Q: A tyrosine sits in a loop of the target, an HTH cro/C1-type domain-containing protein from Alphaproteobacteria. How does this 85-residue minibinder meet it?

Target: MTPSQCRAARALVAMSQDRLAEASGVAKRTIASFEKEGRQPYERTIAALRDALESAGVEFIAENGGGAGVRLKNGVE

Starting binder: SLEDQLNYILRKIKEFFSVDKKDKKRKNKIFDEGLKQFNRYLNALDDELEKIEDSKEKEEYDKYIDKIFDELYEIFSEMEKELKQ

A model of the two together, with the target as the first chain:
Amino acid sequence: MTPSQCRAARALVAMSQDRLAEASGVAKRTIASFEKEGRQPYERTIAALRDALESAGVEFIAENGGGAGVRLKNGVE
Amino acid sequence: SLEDQLNYILRKIKEFFSVDKKDKKRKNKIFDEGLKQFNRYLNALDDELEKIEDSKEKEEYDKYIDKIFDELYEIFSEMEKELKQ
Repeated sequence: MTPSQCRAARALVAMSQDRLAEASGVAKRTIASFEKEGRQPYERTIAALRDALESAGVEFIAENGGGAGVRLKNGVE
Repeated sequence: SLEDQLNYILRKIKEFFSVDKKDKKRKNKIFDEGLKQFNRYLNALDDELEKIEDSKEKEEYDKYIDKIFDELYEIFSEMEKELKQ
């Protein structure tokens, strides 16, 4: 998960950095540093952020020749 | 308190490096406990920052938090690197 994917995922589900911090257990300052400065989070931190965003209705798309992406899950609105 | 939260984090760091390198299960548990408290501590510091009304004092405290964040972040990064070896 890249900084841009994290920002895009939050936008898709209308989730602030504060809301993501609450949902993931990751400090808001850590999320802000990752998204703004690209400071690489620990593997465990990335997993927590990804899990929270997926639970909120985001699907992360692996690179399959078309580049990595994010979208809303089907039937989640 | 903030002091108690920091002391807990420092204790977990010491515990991590005192456990045998081969005991990955225990080291992972200590890392998880320390990282959770580190996240809570950062949020507690940001909560205190929001209470400061004077823009100059707020900026100085923000820089103080950044120094704490950078120092602890690097230590936990070293701990994670060990767990991946």

A: Binder helices 2 and 3 both touch that tyrosine, Y42, while their acidic side chains pair with target R29, R39 and R44. Every structure and effect described here comes from a computed prediction of the interface, not from measurement.

Q: Binder K84, in helix 3, forms a salt bridge with target E43. What does K84R do?

A: It is predicted to be tolerated, with no gain. Arginine preserves the charge and the bridge, and the starting design remains the current lead.

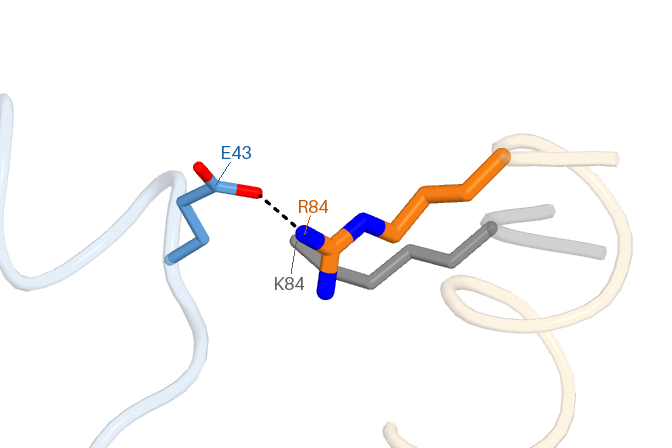
K84R beside target E43, with the old side chain gray, the new one orange and the target blue. Here and below, any dashes link polar atoms that lie close in one sampled model; the description keeps to bonds found in a majority of the models.

Q: And Y73M? This helix 3 tyrosine rests against target R39 and Y42 and hydrogen-bonds to the Q40 backbone.

A: Predicted affinity is about unchanged, so the substitution is not kept. Methionine loses the R39 and Q40 contacts but retains packing and a backbone hydrogen bond with Y42, which may suffice here.

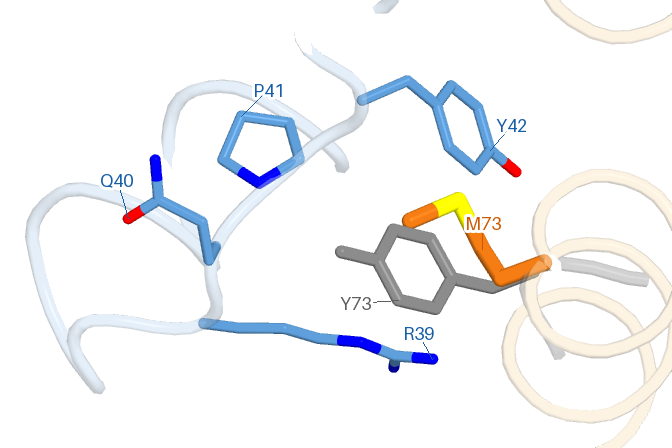
Y73M with target R39, Q40, P41 and Y42.

Q: Binder F31 in helix 2 touches target R44, and F76 in helix 3 touches target Y42. What about F31L with F76I?

A: The predicted effect is neutral, and the current lead stands. Both smaller hydrophobic residues keep their partners. Binder F38 now reaches target Y42, while binder F69 loses target R29 and T30.

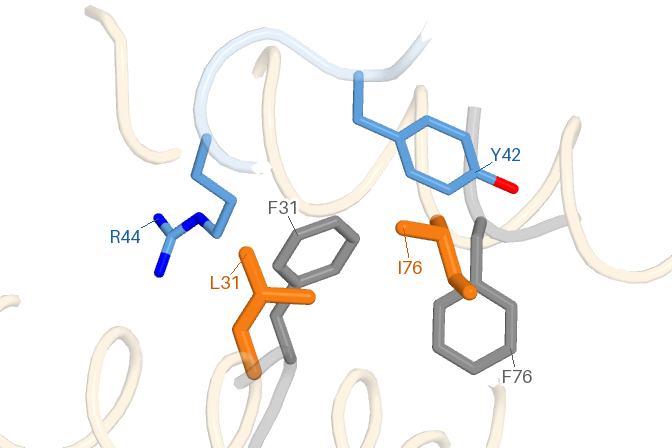
F31L and F76I with target Y42 and R44.

Q: Binder N39 contacts target V26 and A27, hydrogen-bonding to the latter's backbone, and binder F69 lies against target R29, T30, S33 and R39. How does a mutant with N39L, F69Y and F76V fare?

A: It is disfavored by the calculation and dropped. No reliable binding arrangement emerges, so contacts cannot show which substitution is responsible.

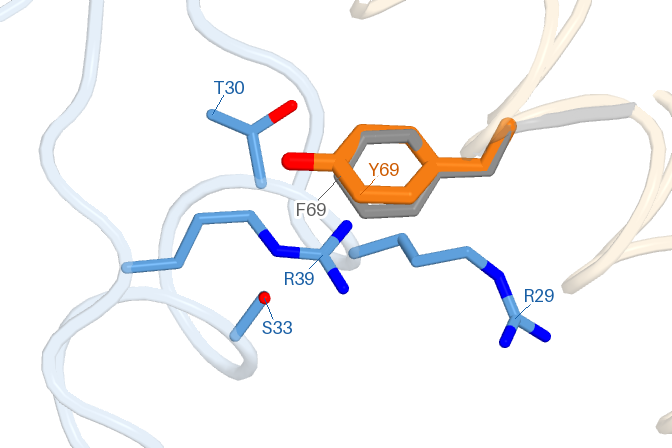
F69Y with target R29, T30, S33 and R39.

Q: What if that helix 2 asparagine beside target V26 and A27 changes alone, as N39Y?

A: Predicted affinity increases greatly, and this mutant becomes the current lead. Tyrosine gives up the backbone hydrogen bond but still touches V26 and A27, reaches target T30 and T45, and hydrogen-bonds to T45. Its ring probably fills space that asparagine leaves open. Elsewhere, binder F31 gains target Y42 and binder F69 loses target T30.

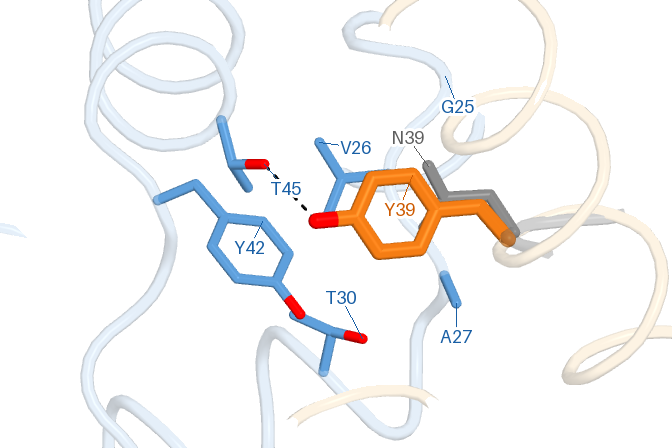
N39Y with target G25, V26, A27, T30, Y42 and T45.

Q: With binder Y39 in place, what comes of combining Y73M and F76I, where both original rings touch target Y42?

A: The pair is predicted to be very damaging and is discarded, though each substitution was tolerated in an earlier mutant. The binder cannot be placed with confidence. Removing both rings may leave Y42 too little support, but the background also differs now.

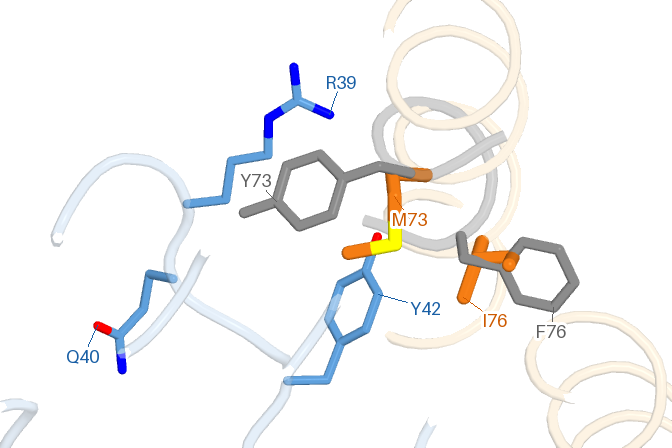
Y73M and F76I with target R39, Q40 and Y42.

Q: Binder D46 and K84 form salt bridges with target R29 and E43, respectively. What about D46Y with K84H?

A: That is expected to hurt badly, so the current lead stays. There is no dependable structure to inspect. Losing the negative charge beside R29 is a plausible cause, although K84H may contribute.

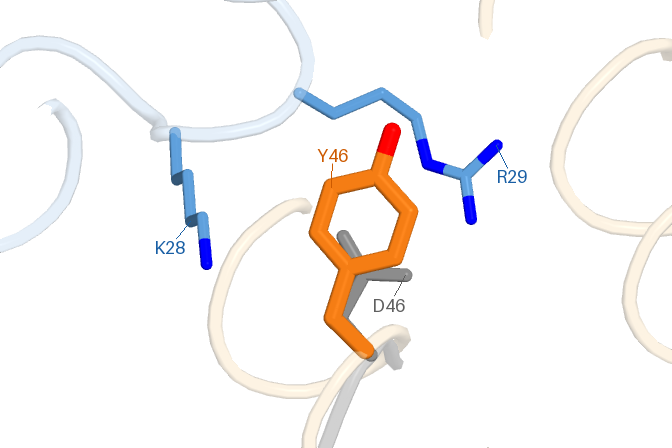
D46Y laid onto the earlier design's pose, with target K28 and R29.

Q: Suppose D46E changes that partner of R29, together with E80D. Binder E80 touches target Y42 and hydrogen-bonds to the backbone of target E43, near its like charge.

A: The predicted effect is positive, and both substitutions enter the current lead. E46 keeps the R29 bridge. The shorter D80 still touches Y42 but leaves E43, possibly easing repulsion. Binder F69 regains target T30, and binder K84 loses its E43 bridge. Neither substitution can be credited alone.

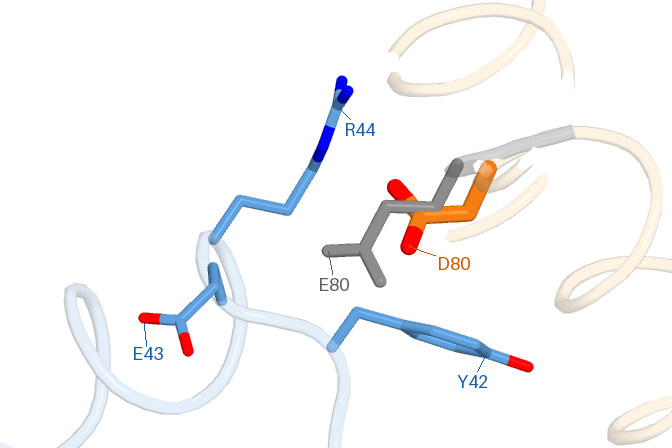
E80D with target Y42, E43 and R44.

Q: What about E33Q, Y61F and S77G? Binder E33 in helix 2 and Y61 in helix 3 have no consistent target contact, while S77 in helix 3 only grazes target Y42.

A: Predicted affinity decreases, and none is kept. G77 makes a backbone hydrogen bond with Y42, and the other two remain off the interface. These contacts do not explain the decline.

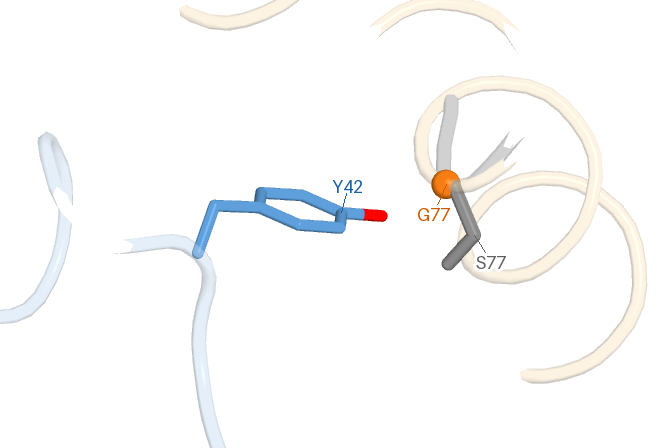
S77G, from the mutant with E33Q and Y61F, beside target Y42.

Q: And just E33Q and S77G, leaving Y61 alone?

A: The calculation disfavors this too, relative to the current lead. The same G77 hydrogen bond appears, and the decline evidently does not require Y61F.

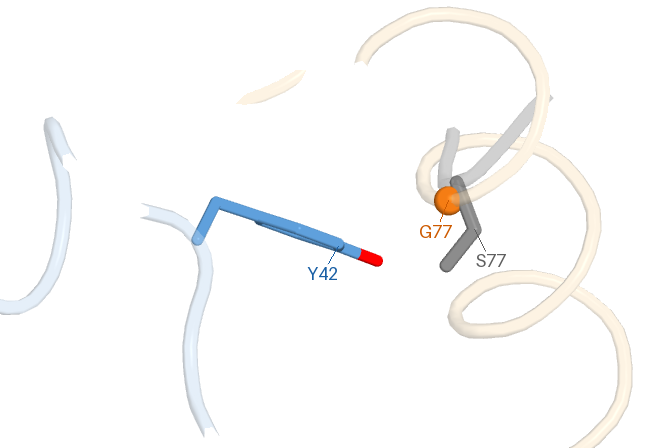
S77G, from the mutant with E33Q, beside target Y42.

Q: What if that pair comes with Q37K, at another helix 2 position lacking a stable target contact?

A: Again the predicted effect is negative, and the current lead holds. K37 finds no lasting partner, while G77 bonds to target Y42 as before.

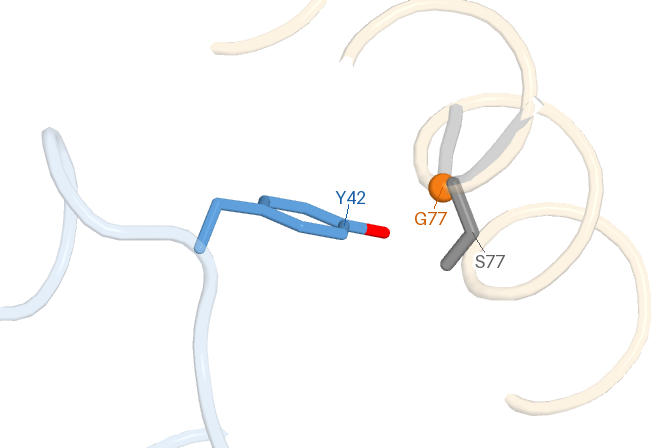
S77G, from the mutant with E33Q and Q37K, beside target Y42.

Q: Binder R40, in helix 2, also lacks a regular target partner. How does R40Q with S77G do?

A: It is expected to hurt and is set aside. The new glutamine stays off the interface, and G77 again bonds to target Y42. Glycine tends to destabilize helices, which might offset that bond, but no mutant isolates S77G.

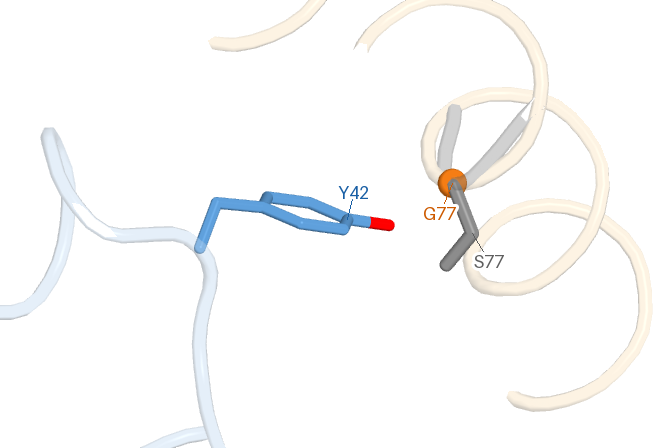
S77G, from the mutant with R40Q, beside target Y42.

Q: What about F38A, Y61F and S77G? In the current lead, F38 in helix 2 has no persistent target contact either.

A: This combination is predicted to be advantageous and becomes the current lead. A38 and F61 make no lasting target contacts, and G77 bonds to target Y42. Binder Y39 now reaches target G25, and binder N43 adds a hydrogen bond to the target V26 backbone. Removing the bulky F38 may let helix 2 settle closer, though F38A never appears alone.

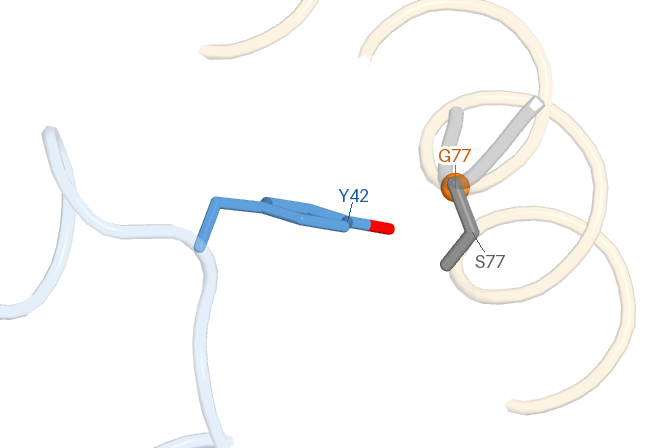
S77G, from the mutant with F38A and Y61F, beside target Y42.

Q: Binder F31 lies against target Y42 and R44, and binder E46 pairs with target R29. What do F31Y and E46V do together?

A: Predicted affinity decreases sharply, so neither is adopted. The modelled complex is too uncertain to read. As with D46Y, an acid facing R29 disappears, which suggests the charge matters, but both mutants carry a second substitution.

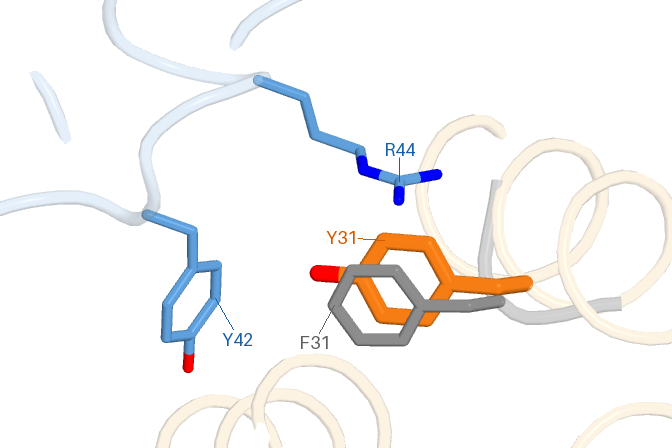
F31Y with target Y42 and R44.

Q: And F31L, F69I and Y73M? Between them, these binder rings cover target R29, T30, S33, R39, Y42 and R44.

A: The calculation strongly disfavors the mutant, leaving the current lead in place. L31 keeps R44 but loses Y42, I69 only brushes T30 and R39, and M73 holds just Y42. Other contacts slip too, despite a new salt bridge from binder D80 to target R44. The lost aromatic surface probably adds up.

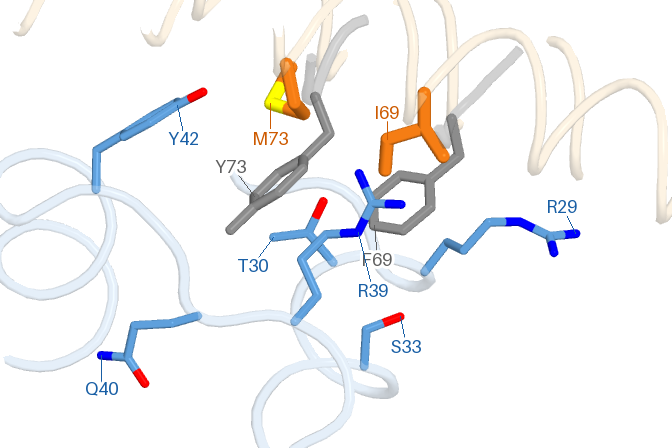
F69I and Y73M with target R29, T30, S33, R39, Q40 and Y42.

Q: Binder D80, in helix 3, touches target Y42. What does D80F do?

A: The predicted effect is strongly negative, and it is not kept. Phenylalanine still touches Y42, while binder L35 loses target R44. The ring may crowd this region, but that small contact change hardly explains so large an effect.

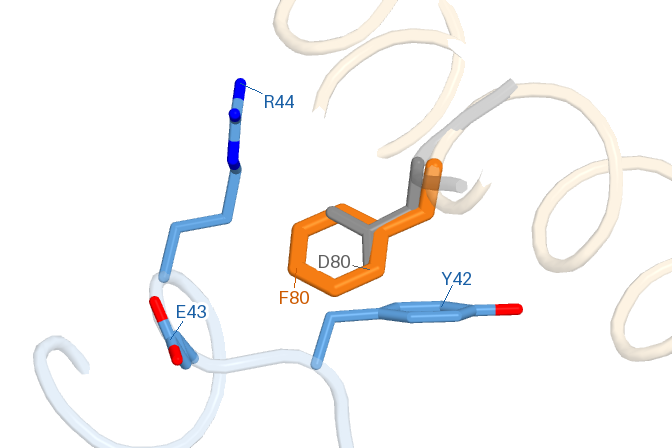
D80F with target Y42, E43 and R44.

Q: Which design comes out best overall?

A: The one carrying F38A, N39Y, D46E, Y61F, S77G and E80D. It is strongly favored over the start, and its interface is predicted with confidence.

Its sequence: SLEDQLNYILRKIKEFFSVDKKDKKRKNKIFDEGLKQAYRYLNALEDELEKIEDSKEKEEFDKYIDKIFDELYEIFGEMDKELKQ

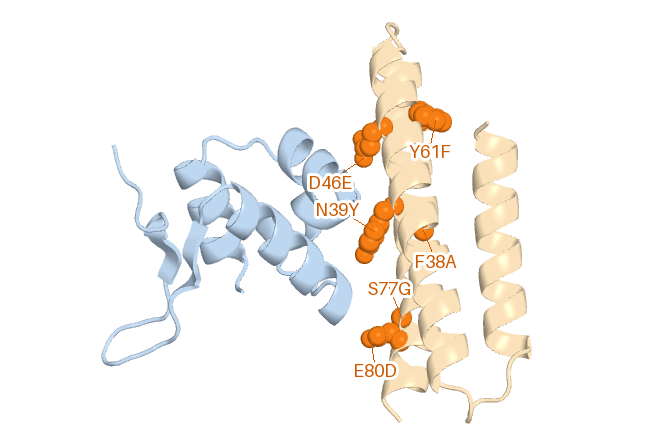
The whole final complex, with the target pale blue, the binder pale orange and side chains that differ from the start as orange spheres.

Q: So what does this target want from a binder?

A: Most clearly, the predictions favor tyrosine at binder position 39, covering target G25 to A27 and T30 and hydrogen-bonding to T45. Nearby, binder N43 bonds to the target backbone.

They also favor acids facing the target's arginines: binder E46, D62 and D66 around R29, binder D70 at R39, and binder D32 at R44. Binder F31, L35, Y73 and F76 surround target Y42 with hydrophobic surface, while binder F69 spans target R29, T30, S33 and R39. A short acid suits binder position 80, and the salt bridge from position 84 appears dispensable. Binder A38, F61 and G77 are supported only as a set.

The predictions argue against removing several aromatic contacts together, although F31L with F76I is tolerated in the starting design. They also disfavor phenylalanine at position 80 and both mutants lacking an acid at position 46.